Designing a minibinder for an actinomycete RimI-like enzyme

The target is the ribosomal protein S18 acetylase RimI-like enzyme from Actinomycetes.

Target sequence: MAGLLAGAIAVAYHPVTVDIDRLVVDPSAHRQGIGRALVQDVVRRAEGRMIEVSTGRDNAPARRLYESLGFRTTRDVEVLAGLWVTRYAHCP

Starting binder: SEKEIRPYLAFVVIDEDGNKVIIPMEKSDENFPELEELKFKYLEGNISKEERKKLYKLLKKQKNKTKDPKKRKALQSFMKQLESQ

This is the structural model for those sequences.
């Protein structure tokens, strides 16, 4: 897998909060800790700011990842009829 | 004073030794929007041949601005992967 672009994260840094906008991991790199490494890097760079992210309510792998890193649910939001996201926050 | 939203990108490349190399992208990089879009298109399998060529060109610029030897090597590795496709 030399030279594989295995994943990417896009983040918006605001003065007092951080928002994770996108996290994508290549399926061939699944279960190799790519998502964990990227989110941990964001936590380090957040420098004590609260970090927020939304993921599909049915996205169990993403939910497990965020919860394992200390993110907690804040609310569920229906973004379209029948389509729910769970919002997570990481507080220092 | 209230500051503007500051976008940040980070990417992971598996290097020739199997290491996960996290490569942040500088906020002031003039190619930031295109590199973000093209890298995500690549990851999602939505990238055209022409976009792949553009990604290679922009990655070369990114590599040339990257001083960390480990990150430079990882970028070069990804560029070689793109050439083989």

All structures and effects on binding here are a structure prediction model's presumably reasonable guesses, and none has been measured.

What happens with Ile5→Val and Gln81→Arg in the binder, where Ile5 of the first strand packs on target Ala12 and His14, and Gln81 of the third helix on target Gly3? Predicted affinity is higher, and this variant becomes the incumbent, the design to beat. Val5 keeps the same partners, while Arg81 adds packing on target Leu4 and a hydrogen bond to the target's Ala2 backbone. Its longer reach probably secures the target's N-terminal loop, though the mutations are not tested separately.

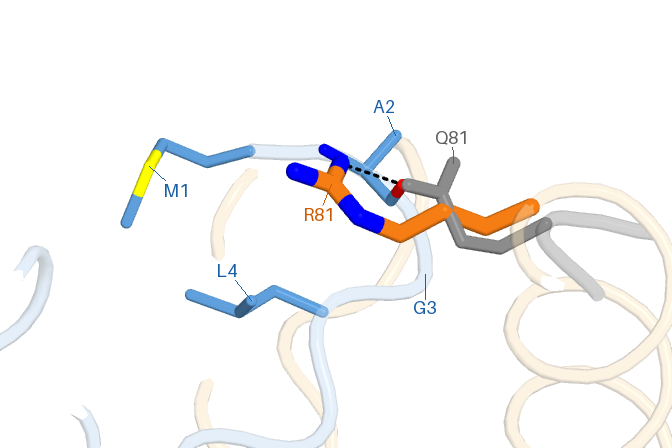
Gln81→Arg beside target Ala2, Gly3 and Leu4, with the old side chain gray, the new one orange and target residues blue. These views use one predicted model apiece and draw its polar contacts as dashes; the text follows the consensus of the predictions, so the two can differ.

How do Lys20→Arg and Ile22→Ala fare in the binder's second strand? Lys20 hydrogen-bonds to the target's Gln32 backbone and packs on Gln32 and Ile34, while Ile22 grazes target Ala37. The pair is predicted to be neutral and is not kept. Arg20 preserves the hydrogen bond and the Ile34 contact, and Ile22 apparently had little to lose. Binder Tyr8 also gives up a hydrogen bond to target Asp41 without evident cost.

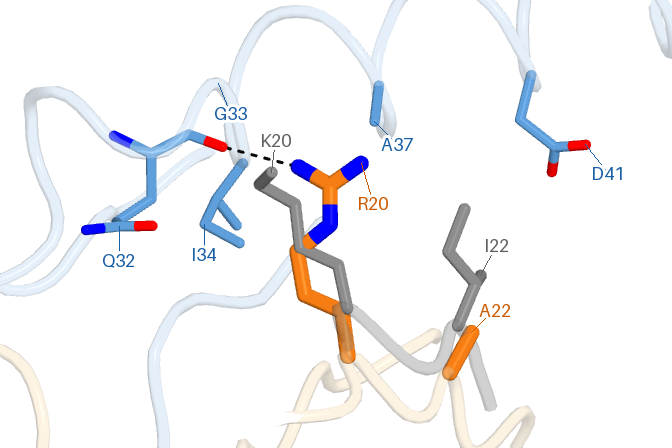
Lys20→Arg and Ile22→Ala near target Gln32, Ile34 and Ala37.

What about Tyr8→Trp, Glu16→Lys, Lys20→Leu and Glu44→Val? Tyr8 packs on target Val11, Tyr13 and Arg45 and hydrogen-bonds to Asp41 and Arg45. Lys20 meets target Gln32 and Ile34, Glu16 brushes target Ala2, and Glu44 rests on target Val24. This is a much poorer predicted binder, so the incumbent stays. Trp8 keeps the packing, but both it and Leu20 lose their side-chain hydrogen bonds. The larger ring may fit less well, although no single cause is isolated.

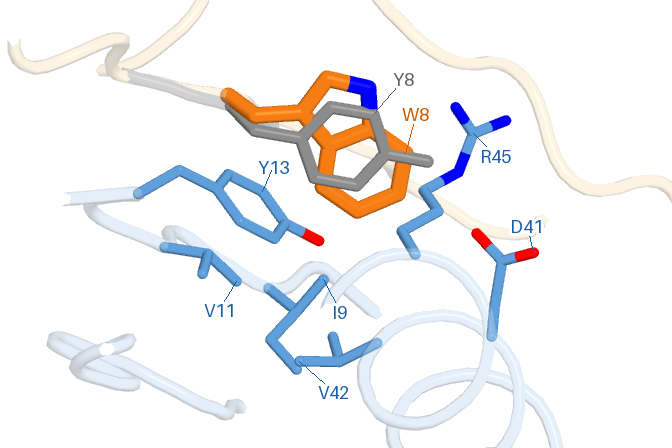
Tyr8→Trp among target Val11, Tyr13, Asp41 and Arg45.

What follows from Ala10→Val, Val13→Trp, Pro24→Tyr and Arg81→Tyr? Binder Ala10 pairs with the target's Ile9 backbone, Val13 packs on target Gly3, Pro24 skims target Arg45, and Arg81 holds the N-terminal loop. Predicted affinity falls sharply, and the variant is dropped. Val10 gains packing on target Ile9 and Leu38, and Tyr24 hydrogen-bonds to target Asp41. However, Tyr81 loses the bond to target Ala2, Trp13 shifts to target Leu4 and Leu5, and binder Ile14 stops packing on target Met1 and Leu4. Disturbing that loop may outweigh the gains.

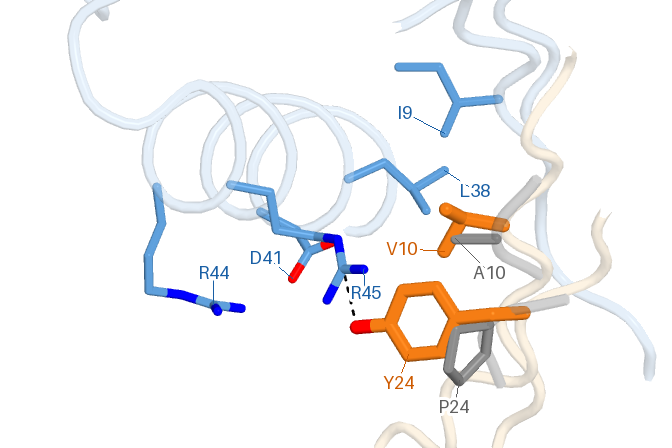
Ala10→Val and Pro24→Tyr near target Ile9, Leu38, Asp41 and Arg45.

How does the binder respond to Asp15→Ile and Phe40→Tyr? Asp15 lies at the edge of target Ala2, and Phe40, in the first helix, covers target Ala8, Ile9, Ala10, Arg22 and Val24. The mutations are predicted to be deleterious and are discarded. Tyr40 hydrogen-bonds to the target's Ala10 backbone but no longer packs on Ile9 or Ala10. Ile15 makes only glancing contact, and neighboring Ile14 again slips off target Met1 and Leu4, which may be the more costly change.

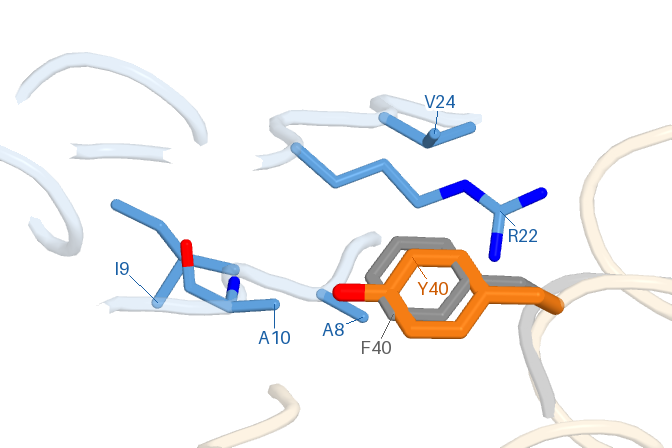
Phe40→Tyr against target Ala8, Ile9, Ala10, Arg22 and Val24.

Take Leu9→Ile and Ala10→Lys, where binder Leu9 packs on target Ala10 and binder Ala10 pairs with target Ile9: what changes? Predicted affinity is about the same, and neither is kept. Lys10 forms a salt bridge with target Asp41 but sits close to the positive target Arg45. That repulsion, with the loss of binder Arg6's backbone bond to target Tyr13, plausibly cancels the attraction.

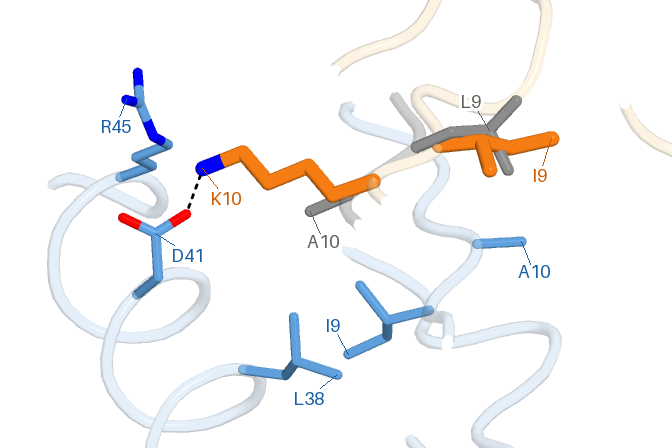
Ala10→Lys and Leu9→Ile near target Ile9, Ala10, Asp41 and Arg45.

What do Phe40→Trp and Leu43→Gly do? Phe40 lies across the target's sheet, and Leu43, a helical turn away, packs on target Leu5, Gly7, Ala8 and Val24. The combination is predicted to be neutral, leaving the incumbent in place. Trp40 retains target Ala8, Arg22 and Val24, while Gly43 hardly reaches Leu5. The contacts do not explain why so much lost packing is tolerated.

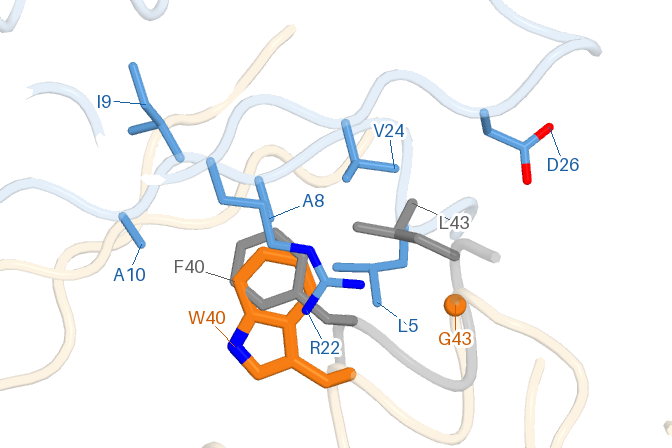
Phe40→Trp and Leu43→Gly beside target Leu5, Ala8, Arg22 and Val24.

What is the effect of Glu4→Gly, Val13→Ala, Glu36→Asp and Arg81→Ile? The glutamates only graze target Tyr13 and Ala10, respectively, while Val13 and Arg81 both pack on target Gly3. Predicted affinity is far lower, and the variant is set aside. Ile81 cannot hydrogen-bond to target Ala2, Ala13 moves to target Leu4, and binder Ile14 loses packing on target Met1 and Leu4. A looser hold on the N-terminal loop is the likely cause.

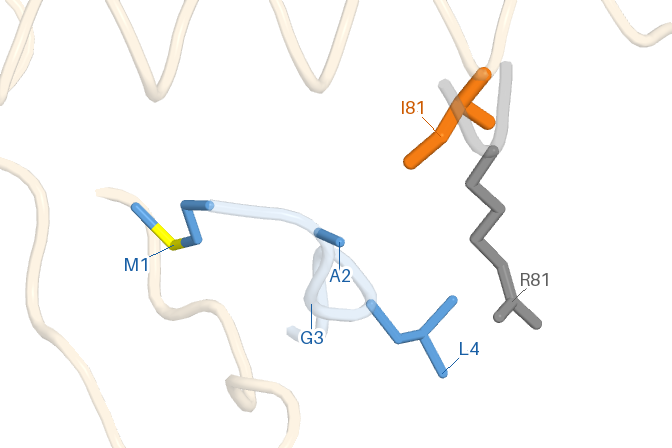
Arg81→Ile beside target Ala2, Gly3 and Leu4.

How about Tyr8→Lys and Val13→Glu, replacing the ring against target Val11, Tyr13 and Arg45 and the side chain on target Gly3? The result is a much poorer predicted binder and is not adopted. Lys8 packs only on target Tyr13 and forms no salt bridge with Asp41, while Glu13 brings charge to a largely nonpolar loop. Binder Arg6 also loses its backbone bond to target Tyr13, suggesting that the paired strands fray.

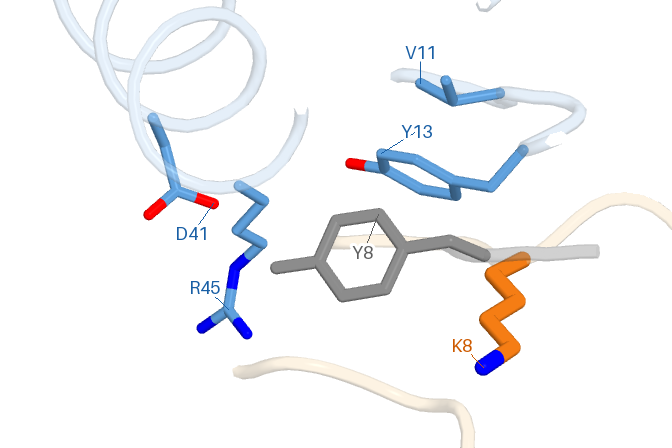
Tyr8→Lys near target Val11, Tyr13, Asp41 and Arg45.

What comes of Leu43→Tyr and Arg81→Leu, given that Leu43 nestles among target Leu5, Gly7, Ala8 and Val24 and Arg81 bonds to target Ala2? They are predicted to be strongly deleterious, and the incumbent stands. The model cannot place this binder reliably, so there are no new contacts to interpret. Tyrosine may be too bulky here, and leucine cannot donate arginine's side-chain hydrogen bond.

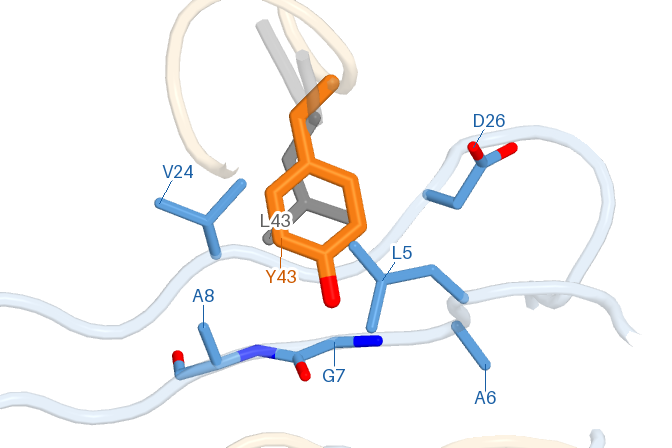
Leu43→Tyr with target Leu5, Gly7, Ala8 and Val24.

Do Ile14→Phe and Glu16→Ala change anything? Ile14 packs on target Met1, Leu4 and Ala6 and makes backbone bonds to Gly3 and Leu4, while Glu16 brushes target Ala2. Predicted affinity is essentially unchanged, and the pair is left behind. Phe14 keeps all of isoleucine's contacts and adds target Ile34, so this site seems to accept a larger hydrophobic group without rewarding it.

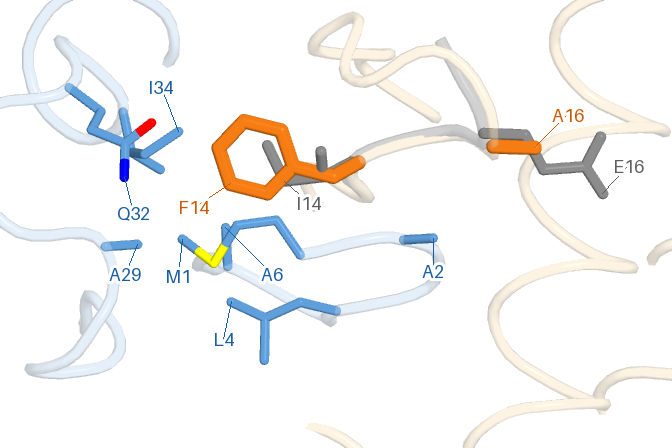
Ile14→Phe and Glu16→Ala near target Met1, Ala2, Leu4, Ala6 and Ile34.

What if Val5→Phe accompanies Leu43→Glu? Val5 rests on target Ala12 and His14, and Leu43 on the nonpolar patch around target Leu5 and Val24. Predicted affinity drops steeply, so both are rejected. Phe5 keeps valine's partners. Glu43 leaves target Gly7 and Ala8 and hydrogen-bonds to the target's Asp26 backbone, bringing it near that residue's negative side chain. Repulsion and partial burial of a charge are plausible penalties.

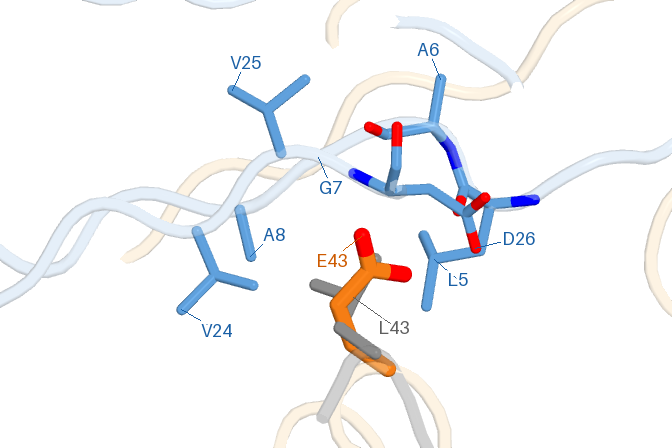
Leu43→Glu near target Leu5, Ala8, Val24 and Asp26.

What results from Pro7→Arg and Lys20→Met, when Pro7 hardly meets target Val11 and Lys20 contacts target Gln32 and Ile34? The pair is predicted to be beneficial and becomes the incumbent. Arg7 forms a salt bridge with target Asp21, and removing proline may also suit the strand. Met20 packs on target Gly33 and Ile34 without the bond to Gln32, which is evidently dispensable in this setting. Either mutation could supply the gain.

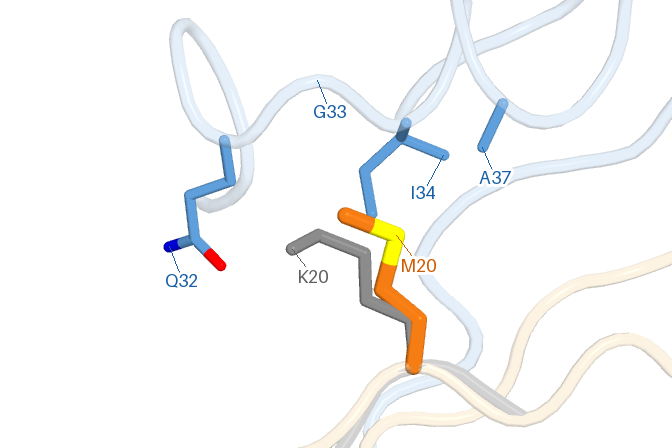
Lys20→Met beside target Gln32, Gly33 and Ile34.

Where do Val12→Leu and Tyr42→Lys lead? Val12 pairs with the backbone of target Ala6 and Gly7 and packs on Ile34 and Leu38 in the target's helix, while Tyr42 touches target Leu5. This is a better predicted binder, and both mutations are carried forward. Each retains its partners, and binder Ile22 and Leu43 gain contact with target Asp41 and Asp26, respectively. The larger leucine may fill the hydrophobic space beside the helix more completely.

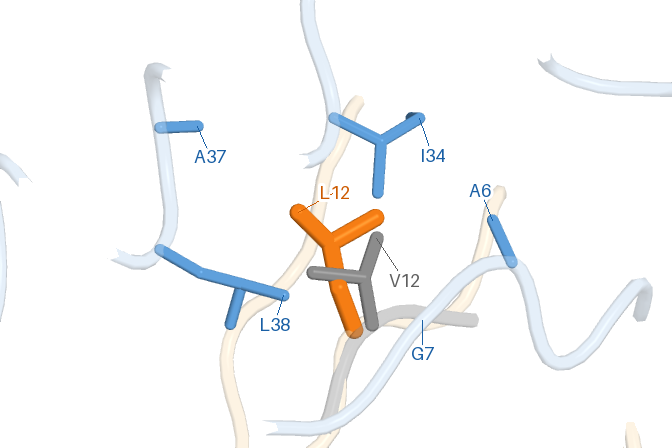
Val12→Leu among target Ala6, Gly7, Ile34 and Leu38.

How do Tyr8→Trp, Ile14→Tyr, Asp15→Leu and Leu43→Phe work together? Tyr8 lies against target Val11, Tyr13 and Arg45, Ile14 and Asp15 along the target's N-terminal loop, and Leu43 between target Leu5 and Val24. They are predicted to be highly deleterious and are not kept. No trustworthy arrangement of the complex emerges. Crowding is possible, since Trp8 and an aromatic residue at binder position 43 have each appeared in an earlier variant with much lower predicted affinity.

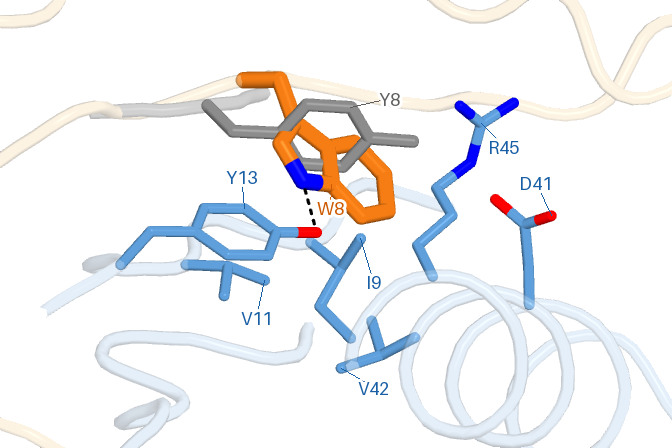
Tyr8→Trp near target Val11, Tyr13 and Arg45.

What do the reversions Val5→Ile and Lys42→Tyr bring, with Val5 now on target His14 and Lys42 on target Leu5? They are predicted to be neutral, so Val5 and Lys42 remain. Ile5 adds a backbone bond to target Tyr13 and packing on Tyr13 and Pro15, while Tyr42 still meets Leu5. Unless their effects cancel, this points to Arg81 and Leu12 as the sources of the earlier paired gains.

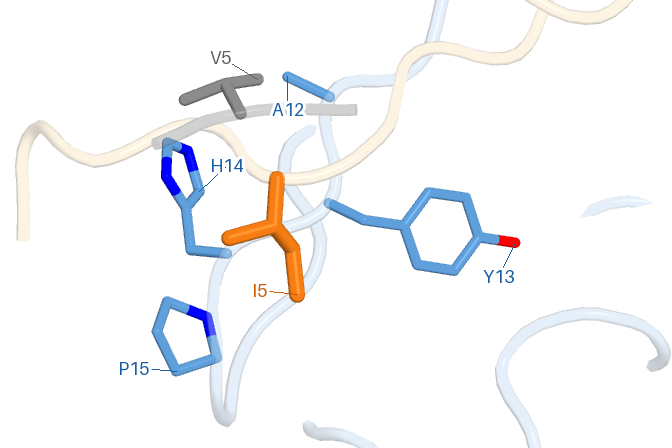
Val5→Ile beside target Tyr13, His14 and Pro15.

What happens under Tyr8→Asn and Leu12→Ala, which replace the side chains facing target Val11, Tyr13 and Arg45 and target Ile34 and Leu38? Predicted affinity is lower, and the incumbent is retained. Backbone pairing survives, but Asn8 packs only on target Tyr13 and Ala12 no longer reaches the target's helix. A new salt bridge from binder Glu37 to target Arg22 apparently cannot repay the lost packing.

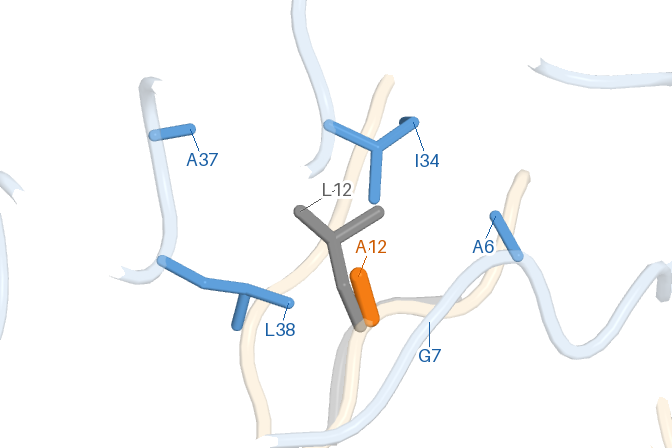
Leu12→Ala with target Ala6, Gly7, Ile34 and Leu38.

What about Val13→Glu, Met20→Ile, Ile22→Leu and Arg81→Gln? Val13 packs on target Gly3 and Leu5, Met20 on target Gly33 and Ile34, Ile22 on target Leu38 and Asp41, and Arg81 bonds to target Ala2. The variant is a far poorer predicted binder and is dropped. Gln81 loses that bond, Glu13 sets a charge against target Leu4 and Leu5, and Ile20 and Leu22 both make less contact. Weakening at the target's loop and helix probably adds up.

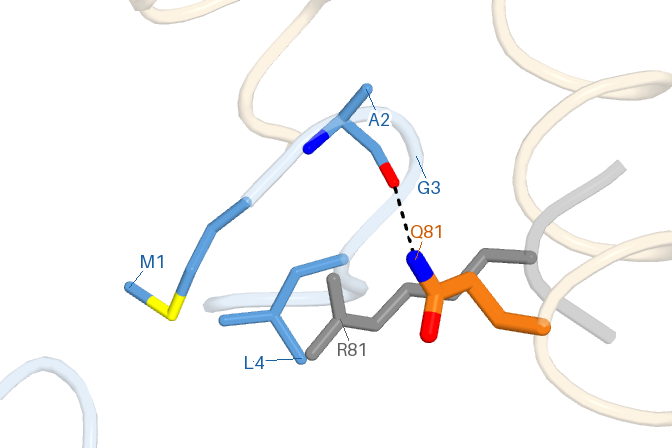
Arg81→Gln beside target Ala2, Gly3 and Leu4.

What is the outcome of Glu4→Ile, Phe11→Tyr, Pro24→Ile and Phe78→Leu? Glu4 grazes target Tyr13 and Pro15, Pro24 skims target Arg45, Phe11 packs on target Leu5 and Ala8, and Phe78 also meets Leu5. The set is predicted to be beneficial and becomes the incumbent. Ile4 packs on target Ala12 and His14 and Ile24 on Arg45, while Tyr11 and Leu78 keep their partners. Binder Lys3 and Val5 gain backbone bonds to target His14 and Tyr13, respectively. Longer strand pairing and firmer edge packing may explain the gain, which comes despite Tyr8 losing its side-chain hydrogen bonds.

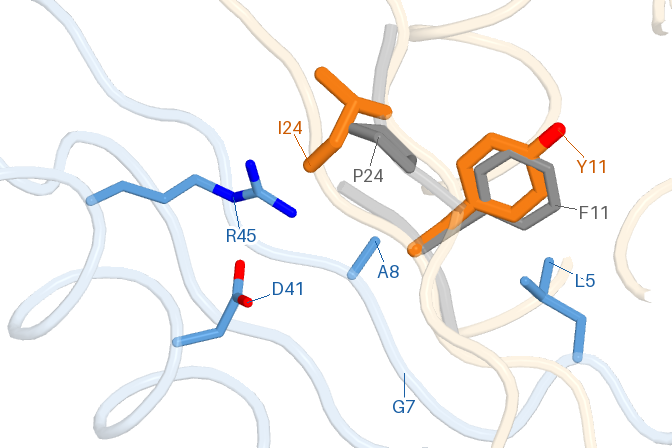
Phe11→Tyr and Pro24→Ile near target Leu5, Ala8 and Arg45.

This variant is the best overall, with a confidently modelled interface and far higher predicted affinity than the starting binder.

Final binder: SEKIVRRYLAYLVIDEDGNMVIIIMEKSDENFPELEELKFKKLEGNISKEERKKLYKLLKKQKNKTKDPKKRKALQSLMKRLESQ

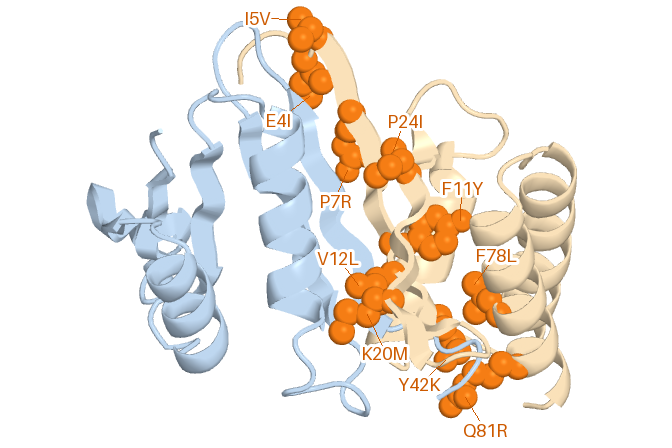
The whole final complex, with the target pale blue, the binder pale orange and side chains that differ from the start as orange spheres.

The predictions favor a binder strand that pairs with the target's backbone from Gly3 to His14. Along it, they favor tyrosine at binder position 8, seemingly more for its fit than its hydrogen bonds, valine at 13, and sizeable hydrophobic residues at 12 and 14, with Leu12 against target Ile34 and Leu38. In the binder's helices, Phe40 and Leu43 cover the patch around target Ala8 and Val24, although tryptophan with glycine is tolerated there, and Arg81 holds the target's Ala2 backbone. At the edges, the favored design has Arg7 opposite target Asp21 and hydrophobic residues at binder positions 4, 20 and 24.

The predictions disfavor replacing binder Tyr8, Val13 or Arg81, shrinking Leu12 to alanine, and putting an aromatic or acidic residue at position 43. Since these mutations all came in combinations, their individual effects remain inferences.